The target is an SgcJ/EcaC family oxidoreductase from Myxococcota: MASSASQAGAEDTTTPSTDEKAIRDLVEAWAQAVRDGDMDGVLAHHTMDVVMFDVPLPLQRTGLAAYRAAWEPFLSGGPHRGFTLGELSITAGGAAAFCHALVRVGDENDFAVRLTLGLVKARGRWLIAHEHHSAPLAEG
The starting antibody Fv, heavy chain (HC) then light chain (LC), each numbered sequentially: VH: EVQLVESGGGVVQPGRSLRLSCAASGFTSNLFSMHWVRQAPGRGLEWVAVIIILWNQIHYVDSVKGRFTISRDNSKNTLYLQMNSLRAEDTAVYFCASSGFSRFNAMLYWGQGTLVTVSS VL: DIQMTQSPSSLSASVGDRVTITCRASQSILLGLNWYQQKPGKAPNLLIFAASRLQSGVPSRFSGSGSGTEFTLTISSLQPEDFAAYYCLQYFDEVRTFGQGTRLEIK

The two are predicted to dock like this:
């Protein structure tokens, strides 16, 4: 695999392993905050203008205030020790990234909510700019 | 083969309280939502309340806000409707209904209902 | 709340007839509409979801159409078991709303 043809190899800060590790740590920290019921930790990794698509209504939520409002009922129901991410896959570019995972919430039969995150890098720090939760619609 | 069984209906005087239960069984995947829907004798269906289970989001029809409370037992698949300050217009058959993740916003599974009569 | 106006309130028809029931929403609900059938003394059954999607096990003579504010349930050739009450339900808003219902009777 050929290295980037940029002017200085020492400034290649976009290597997949470095950014991928940072994003993985961020996403795992977010998941831990969810398990702990730590709203501040859930919010800490998102941009101020985050857009969230979720399975329940409404069609979308924009901004940290709306994002907080989406999570508040869920977190108020007690600890979510079974909240886990499986199959986390990260694709990182220099200033933008996306990832996806399967989410389990309860401790009974495997239920997978699909998670897709869009991330941006600002001032050397990755933040979630788009958070999408989905579940497939089945015919029967 | 999801089964929903309502219980707790009966005859009560106006101003009194009643608690309905809905026991869910026979599902092979998690339920997405559980609803209460009522039908006054000889009348149409009226949606009353929902809980979106994993998200713990709860909504009510305006006519019951502040008087009715929907809840679930976290360790059981049992839905409750606490009905306070009952009025004659609350007289109805109360159905429990639910959806799985195959039909997020549809009421796919229904119980047979329990009758609540509010009369003086 | 979003109001659903269903028409007609009752309808008499013969086996084999084509019938049409309509629902109108007080504001756009996109495709957020289901149709239910209820036979006397029984709980409702889901017929159509997302305005036009046929629920598994529902006969193909049932169809739904519409988007936004105007929706139609059509039964292309009535069968004896189709005489029942029919309801639309909007789920675009977190507070769901039924139409008032249509009683379909045998002529």
């Amino acid at each position: 695999m050929a290295s980037s043809a940029s002017q200085a190899g020492a400034e290649d800060t976009t290597t997949p392993s470095t950014d991928e590790k940072a994003i993985r740590d961020l996403v795992e920290a977010w998941a831990q905050a969810v398990r702990d019921g730590d709203m501040d930790g859930v919010l800490a990794h998102h941009t101020m203008d985050v857009v969230m698509f979720d399975v329940p209504l409404p069609l979308q939520r924009t901004g940290l205030a709306a994002y907080r409002a989406a999570w508040e009922p869920f977190l108020s129901g007690g600890p979510h020790r079974g909240f886990t991410l499986g199959e986390l896959s990260i694709t990182a570019g220099g200033a933008a990234a996306f990832c996806h995972a399967l989410v389990r919430v309860g401790d009974e039969n495997d239920f997978a909510v699909r998670l897709t995150l869009g991330l941006v890098k600002a001032r050397g720090r990755w933040l979630i700019a788009h958070e999408h939760h989905s579940a497939p619609l089945a015919e029967g | 083969e999801v089964q929903l069984v309502e219980s707790g209906g009966g005859v009560v005087q106006p101003g009194r309280s009643l608690r309905l239960s809905c026991a869910a069984s026979g599902f092979t995947s998690n339920l997405f939502s559980m609803h209460w829907v009522r039908q006054a004798p000889g009348r149409g269906l009226e949606w009353v309340a929902v809980i979106i289970i994993l998200w713990n989001q709860i909504h009510y029809v305006d006519s019951v806000k502040g008087r009715f409370t929907i809840s679930r037992d976290n360790s059981k698949n049992t839905l409750y409707l606490q009905m306070n300050s009952l009025r004659a217009e609350d007289t109805a058959v109360y159905f429990c209904a639910s959806s799985g993740f195959s039909r997020f916003n549809a009421m796919l599974y229904w119980g047979q209902g329990t009758l609540v009569t509010v009369s003086s | 709340d979003i109001q659903m106006t269903q028409s007609p309130s009752s309808l008499s028809a013969s086996v084999g007839d084509r019938v049409t029931i309509t629902c109108r929403a007080s504001q756009s609900i996109l495709l957020g509409l289901n149709w239910y059938q209820q036979k006397p003394g029984k709980a409702p059954n889901l017929l159509i979801f997302a305005a036009s999607r046929l629920q598994s096990g529902v006969p193909s003579r049932f169809s739904g159409s519409g988007s936004g504010t105007e929706f139609t349930l059509t039964i292309s050739s009535l069968q004896p078991e189709d005489f029942a009450a029919y309801y639309c339900l909007q789920y675009f808003d977190e507070v769901r709303t039924f139409g008032q219902g249509t009683r379909l009777e045998i002529k």
Every structure and binding effect below is a computed estimate that only experiment could confirm.

Problem: The starting design is the first running best. In its CDR-H2 loop, HC Ile52 rests on target Pro56; in CDR-H3, HC Phe101 covers target Phe111 and Ala135. What happens with HC Ile52→Gln and HC Phe101→His together?

Solution: The pair is predicted to diminish binding severely, so the running best stays. The model finds no trustworthy placement for either new residue. Both replacements put polar groups where greasy ones met greasy target surface, a likely cause, though the two effects can't be separated.

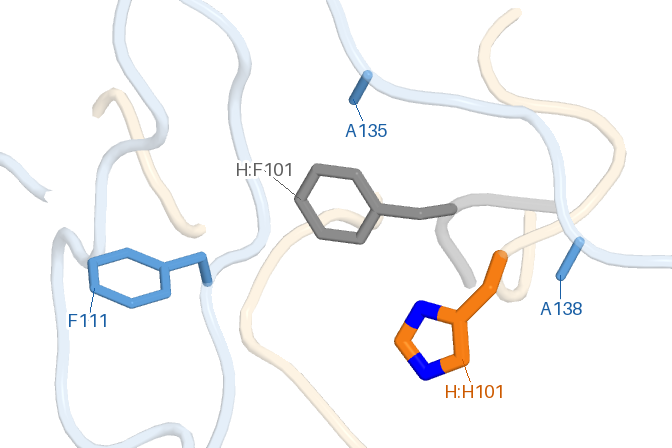
Close-up of HC Phe101→His near target Phe111, Ala135 and Ala138, with the old side chain gray, the new one orange and the target blue. Here and below, any dashes link polar atoms that lie close in one sampled model; the description keeps to bonds found in a majority of the models.

Problem: HC Ser102, in CDR-H3, sits against target Ala138. LC Phe92, in CDR-L3, only grazes target Leu57. How does the running best respond to HC Ser102→Lys with LC Phe92→Tyr?

Solution: This design is computed to be strongly unfavorable and is set aside. Neither new side chain has a reliable position. Lysine is much larger than serine, so crowding is one plausible reason, but the tyrosine may share the blame.

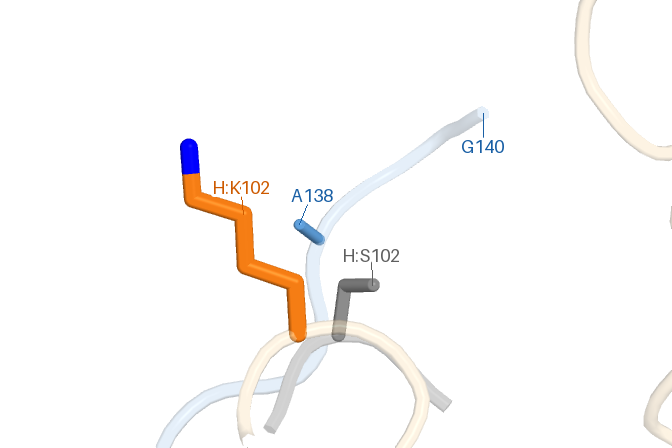
Close-up of HC Ser102→Lys near target Ala138 and Gly140.

Problem: Return to HC Phe101, over target Phe111 and Ala135, and try HC Phe101→Leu. Alongside it comes LC Leu54→Ile in CDR-L2, where the leucine has no steady target contact. Does losing the aromatic ring matter?

Solution: Binding is predicted to stay about the same, and the running best is kept. HC Leu101 still covers Phe111, and its backbone hydrogen-bonds to the backbone of target Ala138. LC Ile54 remains without a steady contact. Leucine probably suffices because it too is hydrophobic.

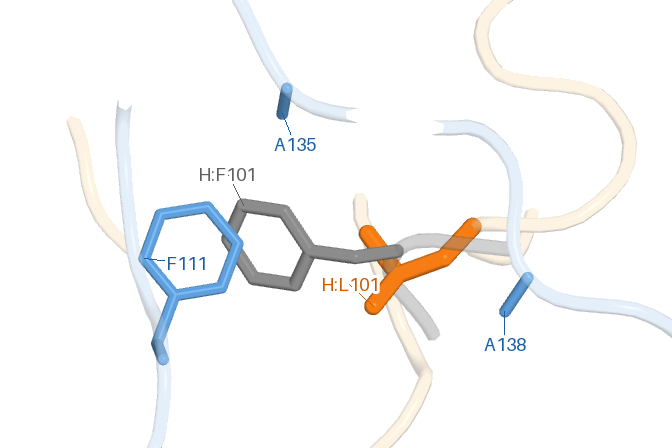
Close-up of HC Phe101→Leu near target Phe111, Ala135 and Ala138.

Problem: What if HC Phe101 becomes acidic instead? This design pairs HC Phe101→Glu with HC Leu54→Ile in CDR-H2, where the leucine lies against target Val105.

Solution: The pair is predicted to diminish binding drastically, leaving the running best in place. The modelled contacts can't be trusted at either position. A negative charge facing Phe111 and Ala135 is a likely problem; what the subtle leucine-to-isoleucine swap contributes is unknown.

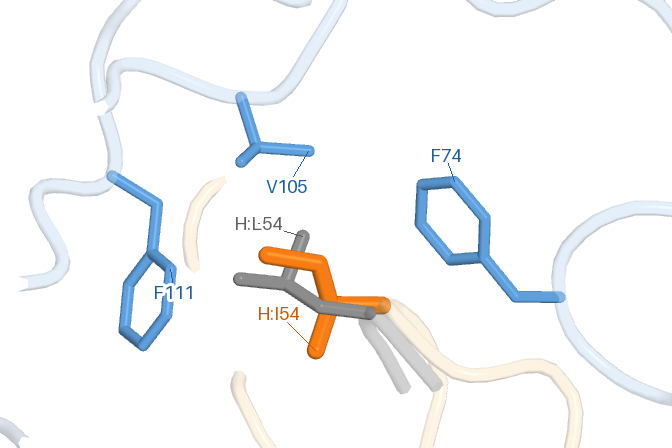
Close-up of HC Leu54→Ile near target Phe74, Val105 and Phe111.

Problem: In CDR-L3, LC Glu94 lies on target Leu57 while its neighbor LC Asp93 scarcely reaches it. Would LC Asp93→Ile and LC Glu94→Tyr, both less charged, suit that leucine better?

Solution: No: the design is computed to be highly unfavorable, and the running best stands. No dependable placement emerges for either residue. A hydrophobic neighbor alone doesn't guarantee that larger hydrophobic or aromatic side chains fit, and the contacts don't show which replacement does the harm.

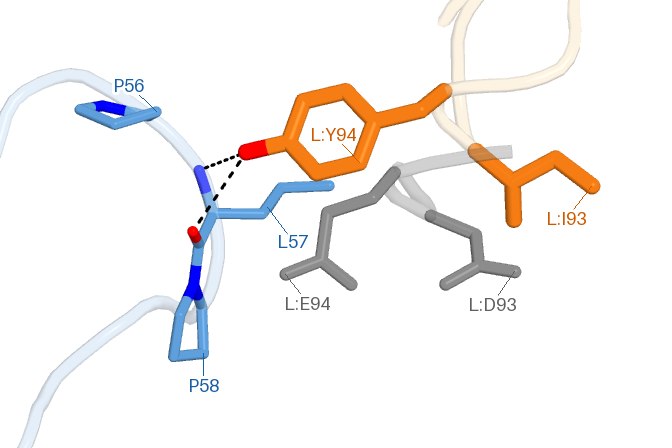
Close-up of LC Glu94→Tyr and LC Asp93→Ile near target Pro56, Leu57 and Pro58.

Problem: HC Ser102 touches target Ala138. How much does that side chain matter? Take HC Ser102→Gly, together with LC Ser56→Pro in CDR-L2, where the serine has no steady contact.

Solution: The predicted binding hardly moves, so the running best isn't replaced. HC Gly102 only skims target Leu137 and Ala138, while LC Pro56 now rests on target Gly140. The light-chain contact may offset the loss, or the serine's contact may count for little here.

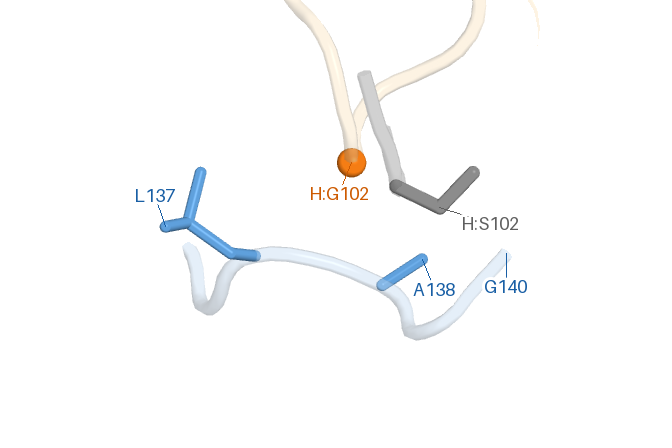
Close-up of HC Ser102→Gly near target Leu137, Ala138 and Gly140.

Problem: HC Gly100, in CDR-H3, has no steady target contact, and LC Phe92 merely brushes target Leu57. What do HC Gly100→Arg and LC Phe92→Gly do?

Solution: The combination is predicted to boost binding and becomes the running best, carrying both replacements forward. Yet the local contacts are slight: HC Arg100 just reaches target Gly140, and LC Gly92 still grazes Leu57. They don't explain the gain or assign it to one replacement.

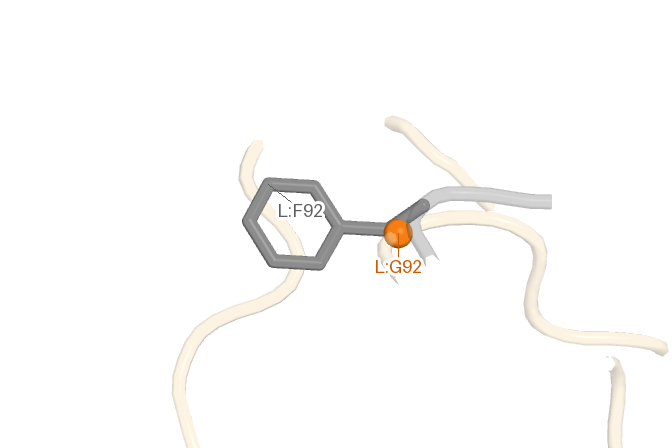
Close-up of LC Phe92→Gly, with no target residue close enough to be drawn.

Problem: In this running best, HC Trp55 of CDR-H2 hydrogen-bonds to target Asp54 and covers Asp54, Val55, Pro56 and Val113. Next to it, HC Leu54 meets target Val105. Can the pair become HC Leu54→Tyr and HC Trp55→Val?

Solution: The exchange is computed to be profoundly unfavorable, and the running best remains. Neither residue is placed with confidence. Valine is far smaller than tryptophan and can't make its side-chain hydrogen bond, a likely part of the loss, though Tyr54 may contribute.

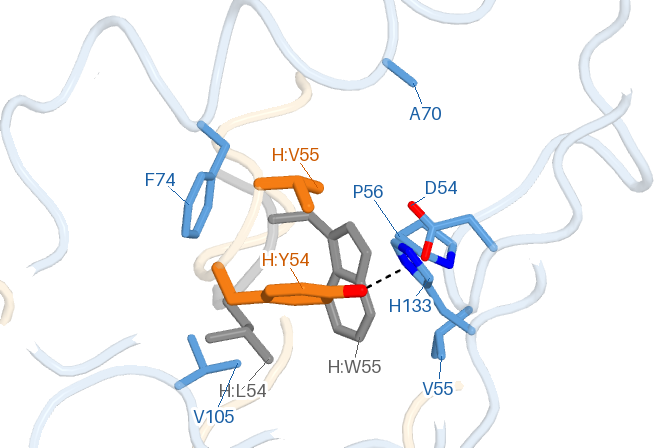
Close-up of HC Trp55→Val and HC Leu54→Tyr near target Asp54, Val55, Pro56, Ala70, Phe74, Val105 and His133.

Problem: HC Gln57, in CDR-H2, lies on target Pro56 and Pro73. HC Ser102 now hydrogen-bonds to the backbone of target Ala138 as well as touching it. What follows from HC Gln57→Glu plus HC Ser102→Arg?

Solution: The running best survives, because this design is predicted to diminish binding very heavily. Both new residues lack a credible pose. Arginine, like the earlier lysine, is much bulkier than serine, so crowding at 102 is again plausible; the new charge at 57 can't be judged separately.

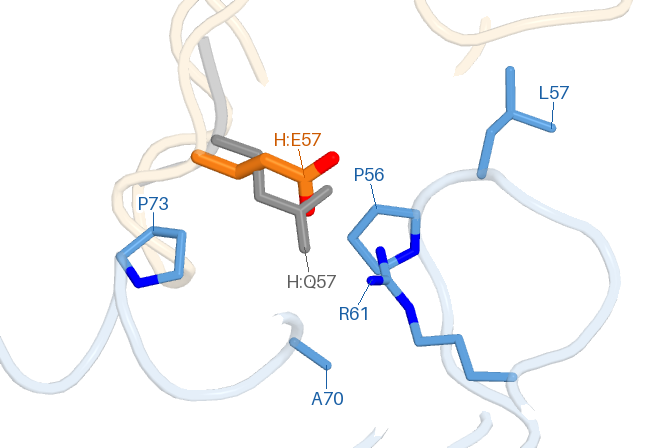
Close-up of HC Gln57→Glu near target Pro56, Leu57, Arg61, Ala70 and Pro73.

Problem: Two CDR-H3 phenylalanines remain, HC Phe101 on target Ala135 and HC Phe104 on target Leu137. What if both shrink, as HC Phe101→Leu and HC Phe104→Leu?

Solution: The double replacement is predicted to boost binding, and both leucines enter the running best. HC Leu101 reaches target Val55 and Phe111, while HC Leu104 keeps Leu137. Elsewhere, HC Phe27 gains target Gly140, and HC Ser102 shifts from Ala138 to Glu139. Smaller hydrophobic side chains may simply fit better, but the credit is shared.

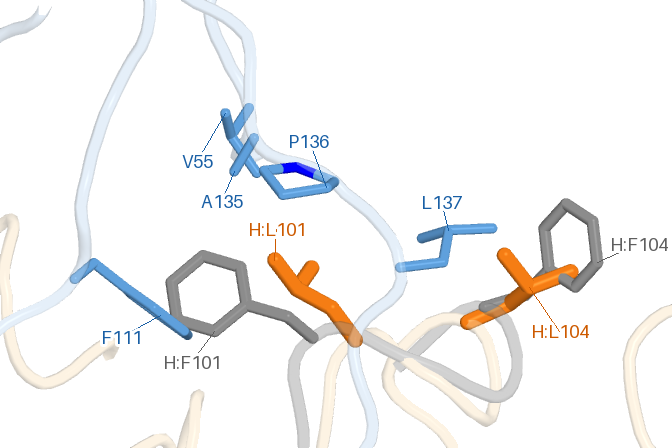
Close-up of HC Phe101→Leu and HC Phe104→Leu near target Val55, Phe111, Ala135, Pro136 and Leu137.

Problem: HC Asn56, in CDR-H2, hydrogen-bonds to the backbone of target Pro73. HC Arg103, in CDR-H3, forms a salt bridge with target Glu139. Can the running best absorb HC Asn56→Gln and HC Arg103→Ser?

Solution: It does not: the pair is computed to be unfavorable and is dropped. HC Gln56 only skims target Pro73, Phe74, Gly77 and His80, and HC Ser103 has no steady contact. Losing the hydrogen bond and the charge pairing fits the result, in unknown proportions.

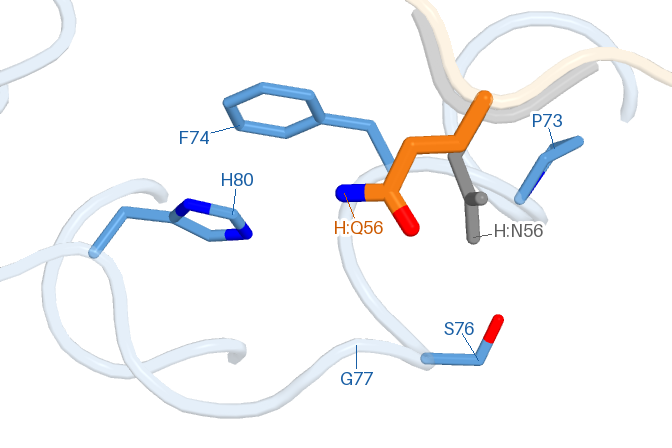
Close-up of HC Asn56→Gln near target Pro73, Phe74, Ser76, Gly77 and His80.

Problem: HC Ser29, in CDR-H1, barely meets target Asn109, and HC Asn105, in CDR-H3, has no steady contact. Do HC Ser29→Thr and HC Asn105→Asp change anything?

Solution: They do; the design is predicted to boost binding, and both replacements join the running best. HC Thr29 lightly touches target Gly140, while HC Asp105 still has no steady contact. Such faint changes don't explain the improvement.

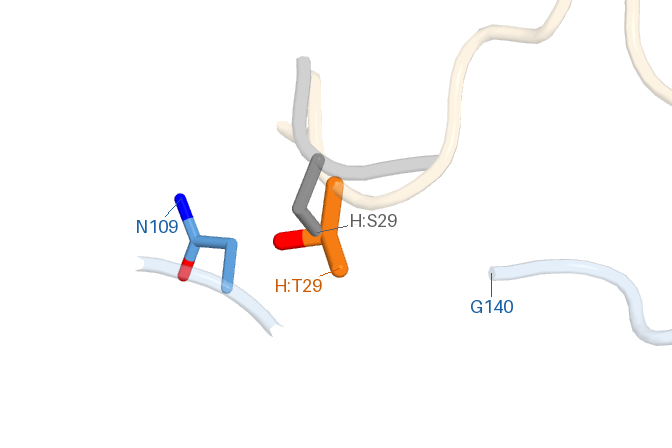
Close-up of HC Ser29→Thr near target Asn109 and Gly140.

Problem: HC Phe32, in CDR-H1, covers target Val55, Pro56 and Phe111. HC Ser102 touches and hydrogen-bonds to target Glu139. How do HC Phe32→Met and HC Ser102→His fare?

Solution: Together they are predicted to diminish binding, and the running best holds. HC Met32 has no steady contact. HC His102 meets target Leu137 and Ala138, with a backbone-to-backbone hydrogen bond to Ala138. HC Trp55 gains one with Phe74, but HC Arg103 loses its salt bridge to Glu139. Losing the aromatic contacts and that charge pairing is a reasonable explanation.

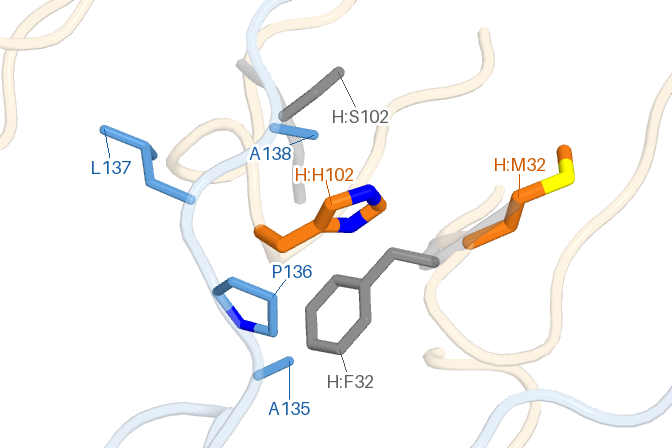
Close-up of HC Ser102→His and HC Phe32→Met near target Ala135, Pro136, Leu137 and Ala138, with the old binder laid onto the new pose.

Problem: Suppose HC Phe32 keeps an aromatic ring but gains a hydroxyl, as HC Phe32→Tyr, while LC Glu94→Tyr replaces the glutamate on target Leu57. Is the ring enough?

Solution: This design is computed to be severely unfavorable, so the running best is unchanged. Neither tyrosine has a reliable pose. The added polar group may not suit the hydrophobic patch facing HC Phe32, but LC Tyr94 also appears in an earlier failed pair, so the cause stays open.

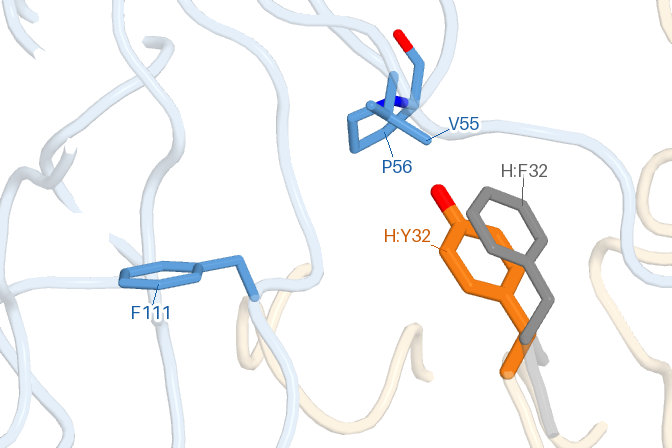
Close-up of HC Phe32→Tyr near target Val55, Pro56 and Phe111.

The overall best is the running best formed with HC Thr29 and HC Asp105, which also carries HC Arg100, HC Leu101, HC Leu104 and LC Gly92. It is predicted to bind far better than the starting design: VH: EVQLVESGGGVVQPGRSLRLSCAASGFTTNLFSMHWVRQAPGRGLEWVAVIIILWNQIHYVDSVKGRFTISRDNSKNTLYLQMNSLRAEDTAVYFCASSRLSRLDAMLYWGQGTLVTVSS VL: DIQMTQSPSSLSASVGDRVTITCRASQSILLGLNWYQQKPGKAPNLLIFAASRLQSGVPSRFSGSGSGTEFTLTISSLQPEDFAAYYCLQYGDEVRTFGQGTRLEIK

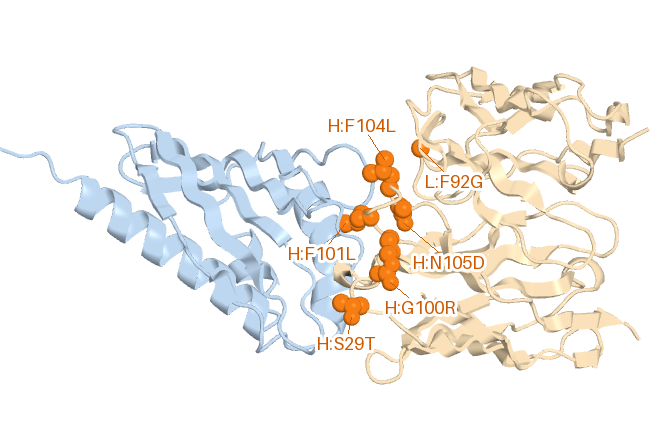
The whole final complex, target pale blue and binder pale orange, with side chains that differ from the start as orange spheres.

What does this target want from a binder? The predictions favor a mostly heavy-chain interface. Around target Val55, Pro56 and Phe111, they favor hydrophobic side chains: Phe at HC 32, Ile at 52 and Leu at 101. HC 101 accepts Phe or Leu, while His and Glu appear only in failing pairs. Leu at HC 54 faces Val105 and Phe111, and Leu at 104 meets Leu137.

Polar contacts matter too. Trp at HC 55 combines broad contact with a hydrogen bond to Asp54, Asn at 56 bonds to the backbone of Pro73, and Gln at 57 lies on Pro56 and Pro73. Near Glu139, the predictions favor Arg at HC 100 and 103, with a small residue between them: Ser at 102 is kept, Gly is tolerated, and Lys, Arg and His all accompany losses.

On the light chain, keeping Glu at 94 and avoiding Tyr there looks prudent, and Gly at 92 is compatible with improvement. Avoid polar or charged replacements in the hydrophobic patch and bulk at HC 102. Because every design changes two residues, these remain cautious preferences, not proven single-residue effects.